# Fitting a minibinder to a stress-response A/B barrel protein

How does a small helical protein grip a surface made largely of loops and strands? This site, on a stress-response A/B barrel domain-containing protein from Rhodococcus, mixes acidic side chains, exposed backbone and nonpolar patches. Polar groups need partners to replace the water they lose, while nonpolar ones need a close fit.

The target: MPICHIVTLSFTADLPAEVMPQLEQRLTEFVDGRAGIVSYTCGIDLGLHESNADFAIAASFDSMTALEAYTSHPRHQAIIAEFARPYLVTRSAAQFEL

The starting design, a 66-residue minibinder: VSLEEFIPEVLAEAREEARRVRTRSAKAWIVKRGRRKVLREMGLPYDGYRYEGDPFSAVYEEVVNR

Structure prediction before any mutation:
């Protein structure tokens, strides 16, 4: 059962300038070539609307097991803990069946 | 510093800084960051809140959308 995984993040005013580029780079490097990930993109919001979040992840997995492996992976958790969690105000997420 | 003095200072900084970057994305972050500085000073939640007469919407239109 393929799963779509969508996340948006919004950050505090104290966010260092390098954090969002680093988050994007580290997540992209982490997912490169990993089994069970059908598609993965992430990036800094384009600013089309002032109410938009700051950063987004849009991904799909070939199974719930693949999504769970991604979510629980120590390297993924370390990236989030270093670059996102210290500055995070809001995380909004949804997963749905494809 | 009072909110009456702080808000104009943050607006001016945001406007000036946003004009020195070239991408919509960078301009948008600068303006949103400025709003969050003011919300923090007011003791208000950063997300989902818009206070009445929010001047950062006008600055957003000026430096991001124009």
């Amino acid at each position: 059962m393929p799963i779509c995984h969508i996340v948006t993040l919004s950050f505090t005013a104290d966010l260092p300038a390098e954090v969002m580029p680093q988050l994007e780079q580290r997540l992209t490097e982490f997912v490169d070539g990993r089994a069970g990930i059908v598609s993965y993109t992430c990036g800094i919001d384009l600013g089309l609307h002032e109410s938009n979040a700051d950063f987004a992840i849009a991904a799909s997995f070939d199974s719930m097991t693949a999504l769970e492996a991604y979510t629980s992976h120590p390297r993924h958790q370390a990236i989030i803990a270093e670059f996102a969690r210290p500055y995070l105000v809001t995380r909004s997420a949804a997963q749905f069946e494809l | 510093v009072s909110l009456e003095e702080f808000i104009p200072e943050v607006l001016a900084e945001a406007r000036e800084e946003a004009r020195r970057v070239r991408t919509r994305s960078a301009k948008a972050w600068i303006v949103k960051r400025g709003r969050r500085k003011v919300l923090r000073e007011m003791g208000l939640p950063y997300d989902g809140y818009r206070y009445e007469g929010d001047p950062f919407s006008a600055v957003y239109e000026e430096v991001v959308n124009r």

All structures and outcomes here come from a prediction model, and real binding may differ. Each mutant is built from, and compared with, the best design so far, called the working design.

## 1. Positions 46 and 47

Changing tyrosine 46 to glutamate and aspartate 47 to serine lowers predicted affinity. In this binder loop, Tyr46 lies against target Thr12 and Val89, and Asp47 hydrogen-bonds to target Thr90. The mutant cannot be placed reliably, so its own contacts are unknown.

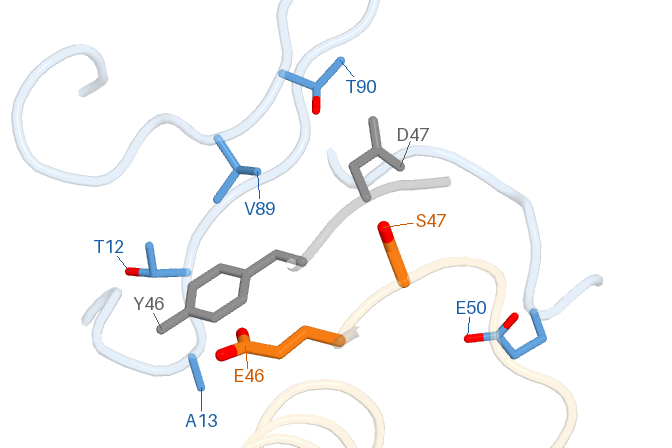
Tyrosine 46 to glutamate and aspartate 47 to serine, with old side chains gray, new ones orange and target residues, including Thr12, Val89 and Thr90, blue. Dashes in these pictures mark polar contacts in a single prediction; the text goes by what most predictions agree on, which may be fewer bonds.

## 2. Positions 25 and 36

Serine 25 to lysine with arginine 36 to leucine gives a much poorer predicted binder, with no dependable pose. On the binder's second helix, Ser25 hydrogen-bonds to the backbone of target Asp45 and Leu46, while Arg36 engages target Asp54 and the Phe11 backbone. Lysine may be too long, and leucine cannot supply arginine's polar bonds.

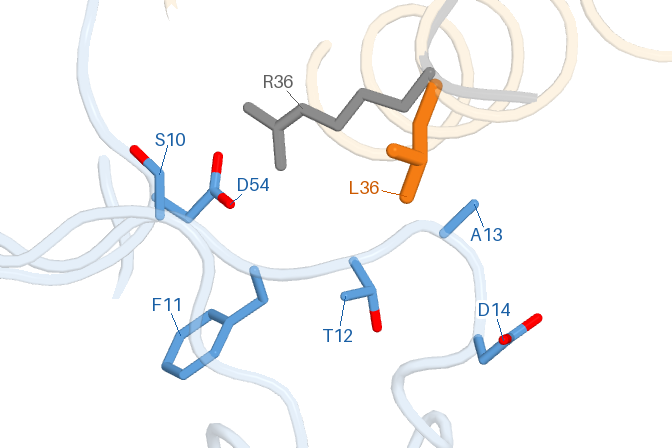
Arginine 36 to leucine, overlaid on the earlier pose near target Phe11 and Asp54.

## 3. Positions 28 and 35

Alanine 28 to valine plus arginine 35 to lysine is predicted to be very harmful. Binder Ala28 grazes target Gly47, and binder Arg35 forms a salt bridge with target Glu50. The new placement is uncertain, but valine could crowd the loop, or lysine's shorter reach could matter.

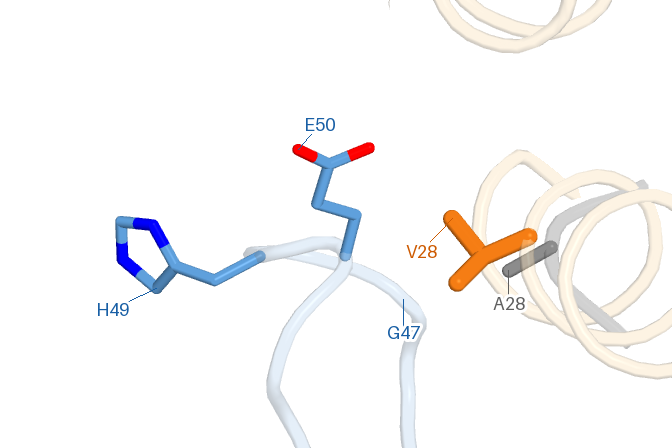
Alanine 28 to valine, overlaid on the earlier pose near target Gly47, His49 and Glu50.

## 4. Positions 46, 56, 57 and 64

Tyrosine 46 to histidine, phenylalanine 56 to tryptophan, serine 57 to asparagine and valine 64 to phenylalanine are together far inferior by the score. The last three enlarge third-helix residues beside target Glu50 and Gly47, while histidine replaces the ring on target Thr12 and Val89. Crowding is plausible, though no trustworthy pose confirms it.

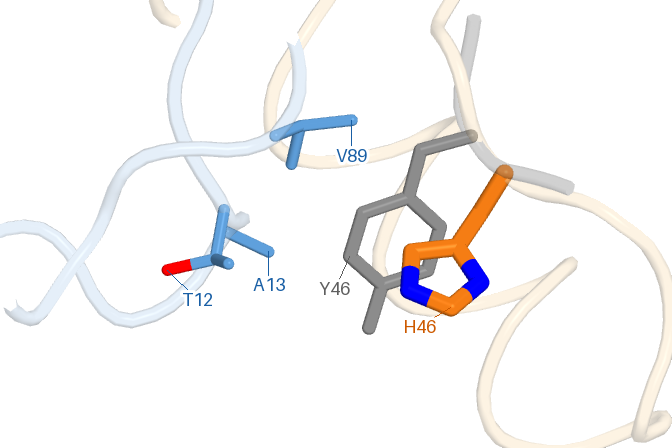
Tyrosine 46 to histidine, overlaid on the earlier pose near target Thr12, Ala13 and Val89.

## 5. Positions 24 and 50

With arginine 24 to histidine and arginine 50 to lysine, predicted affinity is much lower. Binder Arg24 stretches along target Leu46, Gly47 and Leu48, hydrogen-bonding to the glycine's backbone, and binder Arg50 pairs with target Glu50. The mutant's pose is unresolved, but histidine probably cannot cover the same span.

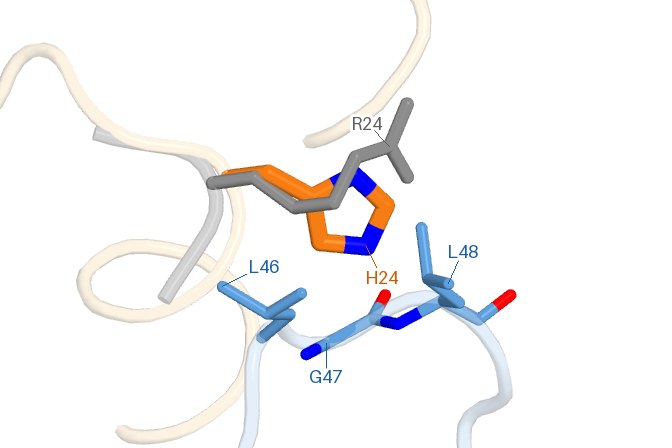
Arginine 24 to histidine, overlaid on the earlier pose near target Leu46, Gly47 and Leu48.

## 6. Position 57

Serine 57 to lysine makes a poorer predicted binder. The serine hydrogen-bonds to target Glu50, and although lysine complements that charge, the model finds no convincing complex. A short hydroxyl-bearing side chain seems to fit better.

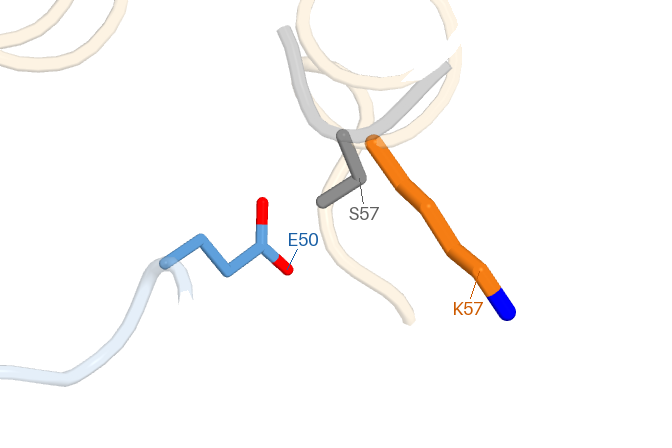
Serine 57 to lysine, overlaid on the earlier pose beside target Glu50.

## 7. Position 40

Arginine 40 to glutamine is predicted to be harmful. Arginine, late in the second helix, forms a salt bridge with target Asp14, whereas glutamine makes no lasting contact here. Losing the bridge with nothing in return is the likely cost.

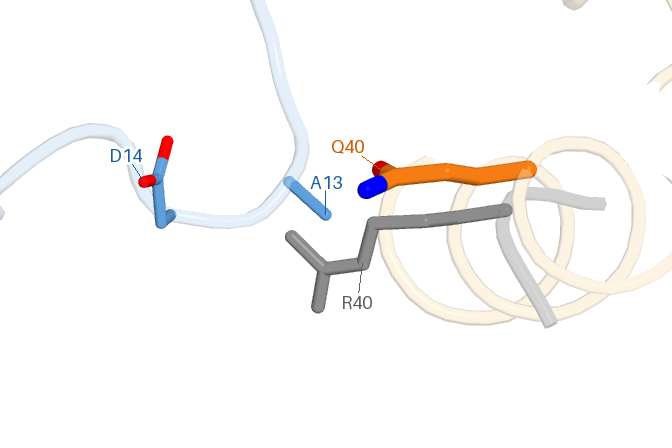
Arginine 40 to glutamine beside target Ala13 and Asp14.

## 8. Positions 25, 29, 40 and 46

Combining serine 25 to alanine, tryptophan 29 to arginine, arginine 40 to alanine and tyrosine 46 to isoleucine sharply lowers predicted affinity and leaves the pose in doubt. Binder Trp29 rests on target Leu15, Met20 and Asp54, a partly nonpolar patch that probably suits a broad ring. The mutant also gives up Ser25's hydroxyl, Arg40's charge and Tyr46's ring, so the blame cannot be assigned.

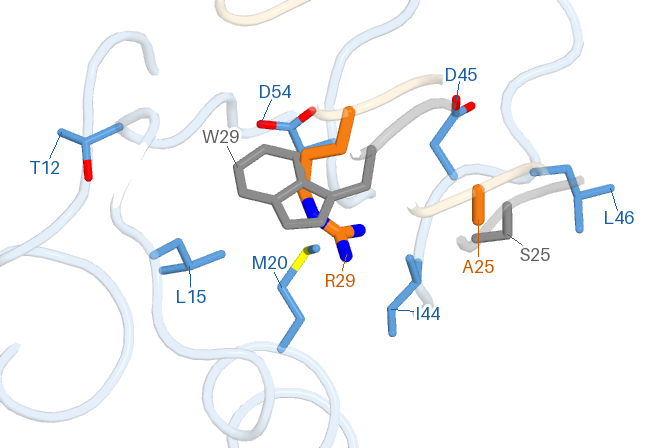
Tryptophan 29 to arginine and serine 25 to alanine near target Leu15, Met20, Asp45 and Leu46.

## 9. Positions 36, 40, 47 and 57

Arginine 36 to tryptophan, arginine 40 to histidine, aspartate 47 to tyrosine and serine 57 to valine yield a far poorer predicted binder. The original residues make polar bonds to target Asp54, Asp14, Thr90 and Glu50, respectively. The replacements may lose these or add unwelcome bulk, but no firm pose emerges.

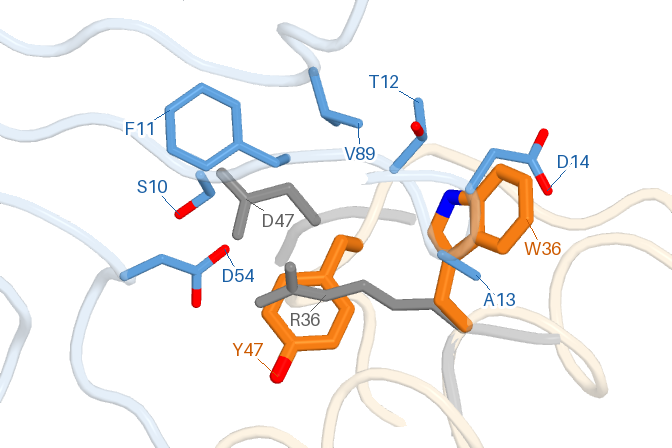
Aspartate 47 to tyrosine and arginine 36 to tryptophan, overlaid on the earlier pose near target Phe11, Asp54 and Val89.

## 10. Positions 40 and 46

Pairing arginine 40 to glutamine with tyrosine 46 to glutamate raises predicted affinity. Binder Glu46 keeps tyrosine's packing on target Thr12 and Val89 and adds hydrogen bonds to Thr12 and the Ala13 backbone. Binder Gln40 now hydrogen-bonds to target Asp14, and binder Arg36 gains packing on target Ala13.

Since Gln40 alone lost ground, glutamate appears to make the difference. Yet it also featured in mutant 1, so its value seems to depend on its neighbors. This becomes the working design.

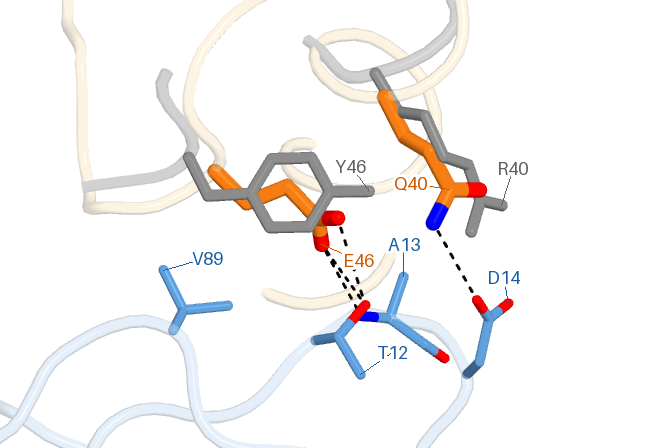
Tyrosine 46 to glutamate and arginine 40 to glutamine near target Thr12, Ala13, Asp14 and Val89.

## 11. Positions 17, 29, 37 and 57

Glutamate 17 to arginine, tryptophan 29 to arginine, lysine 37 to arginine and serine 57 to phenylalanine are jointly predicted to be very harmful. Binder Glu17 and Lys37 have little or no target contact, so suspicion falls on the lost Trp29 ring and Ser57 hydroxyl. Without a reliable pose, that remains a guess.

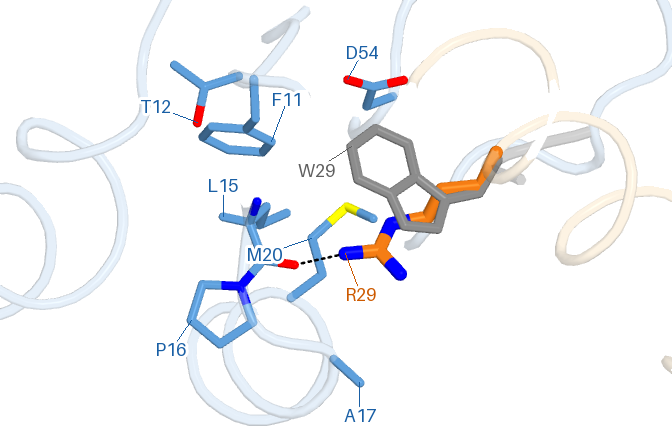
Tryptophan 29 to arginine near target Leu15, Met20 and Asp54.

## 12. Positions 8, 11, 47 and 51

Proline 8 to aspartate, leucine 11 to valine, aspartate 47 to serine and tyrosine 51 to phenylalanine make a mutant that is superior by the score. In the working design, Asp47 only leans on target Val89, while serine keeps that contact and hydrogen-bonds to target Thr90. The other mutations, in the first helix and a loop, have no steady target contact but could act through the fold. All four are carried forward, with the credit undivided.

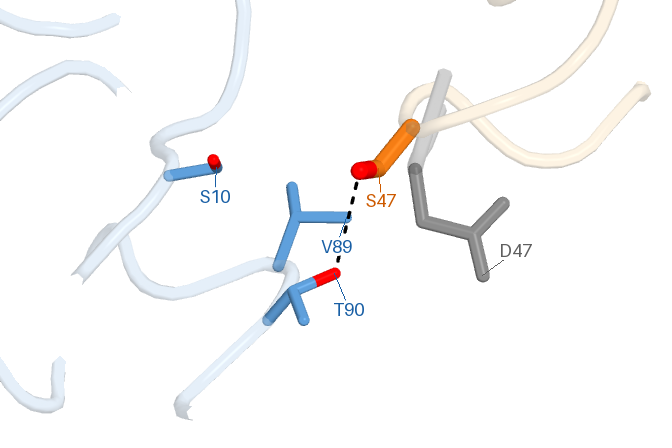
Aspartate 47 to serine near target Ser10, Val89 and Thr90.

## 13. Position 42

With methionine 42 to leucine, predicted affinity is far lower. Neither second-helix side chain steadily touches the target, though binder Ser47 loses its packing on target Val89. That hardly explains so large a drop; branched leucine may disturb the binder's own packing.

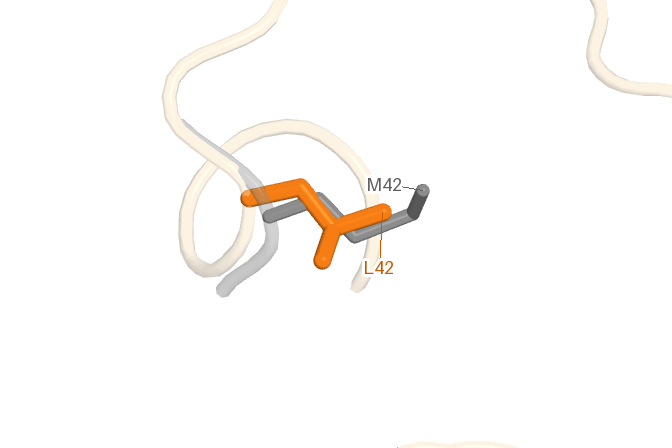
Methionine 42 to leucine, with no target residue close enough to draw.

## 14. Positions 24, 32, 46 and 64

Arginine 24 to glutamate, lysine 32 to leucine, glutamate 46 to aspartate and valine 64 to isoleucine prove far inferior by the score, with an uncertain pose. Binder Lys32 bridges to target Asp54 and hydrogen-bonds to the Asn52 and Ala53 backbone, which leucine cannot do. Reversing Arg24's charge near an acidic surface and shortening Glu46 may add to the cost.

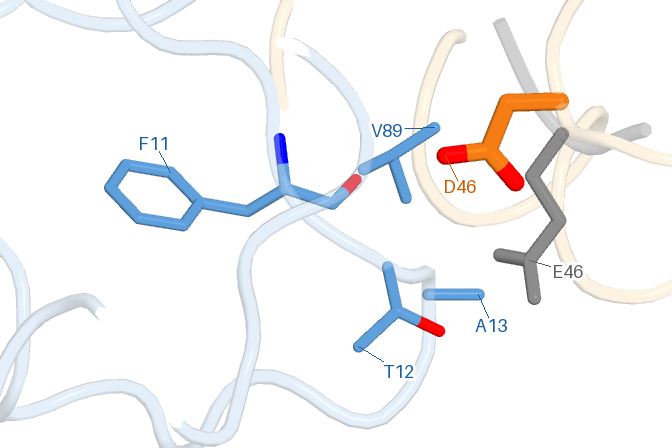
Glutamate 46 to aspartate, overlaid on the earlier pose near target Thr12, Ala13 and Val89.

## 15. Position 47

Serine 47 to valine is predicted to be helpful. Valine gives up the hydrogen bond to target Thr90 and nestles against target Ser10 and Val89, while binder Glu46 loses its Val89 contact. Compact nonpolar packing apparently outweighs those losses, and valine joins the working design.

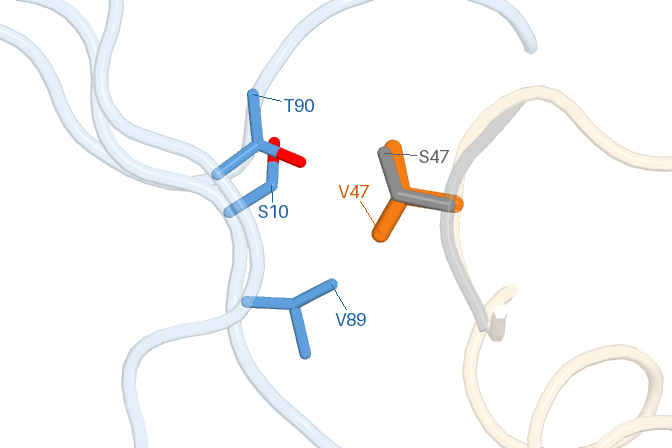
Serine 47 to valine near target Ser10, Val89 and Thr90.

## 16. Positions 29, 32, 37 and 47

Tryptophan 29 to arginine, lysine 32 to arginine, lysine 37 to alanine and valine 47 to alanine produce a much poorer predicted binder that cannot be confidently placed. Binder positions 29 and 47 lose nonpolar surface, and arginine may not fit Lys32's niche beside target Asp54. Every mutant with Arg29 has fared badly, though always alongside other mutations.

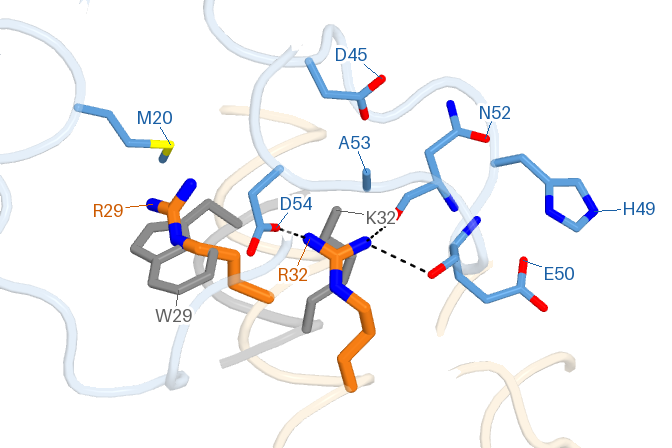
Lysine 32 to arginine and tryptophan 29 to arginine near target Met20, Asn52, Ala53 and Asp54.

## What this target wants

The best design is mutant 15, a far better predicted binder than the start, with a confidently modelled interface. It carries Asp8, Val11, Gln40, Glu46, Val47 and Phe51.

Its sequence: VSLEEFIDEVVAEAREEARRVRTRSAKAWIVKRGRRKVLQEMGLPEVGYRFEGDPFSAVYEEVVNR

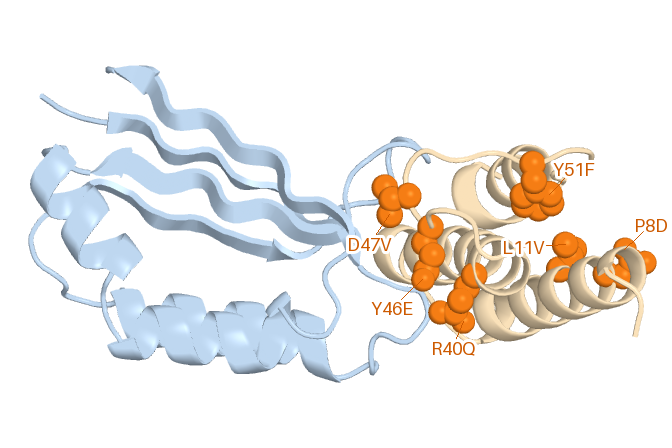
The final complex, target pale blue and binder pale orange, with side chains that differ from the start as orange spheres.

The predictions favor keeping the binder's second helix as the anchor: long Arg24 and small Ser25 against the target's Asp45 to Leu48 loop, aromatic Trp29 on target Leu15 and Met20, and positive Lys32, Arg35 and Arg36 facing target Asp54 and Glu50. Most of these were changed only in groups, so their individual importance is inferred. On the third helix, small polar Ser57 meets target Glu50, and Tyr60 lies on target His49 and Glu50.

The modelled gains come with binder Glu46 and Gln40 together hydrogen-bonding along target Thr12 to Asp14, and compact Val47 on target Ser10 and Val89. The predictions argue against larger residues at binder position 57, leucine for Met42, glutamine at 40 without Glu46, and stripping the anchor helix of its ring or the charges that face Asp54.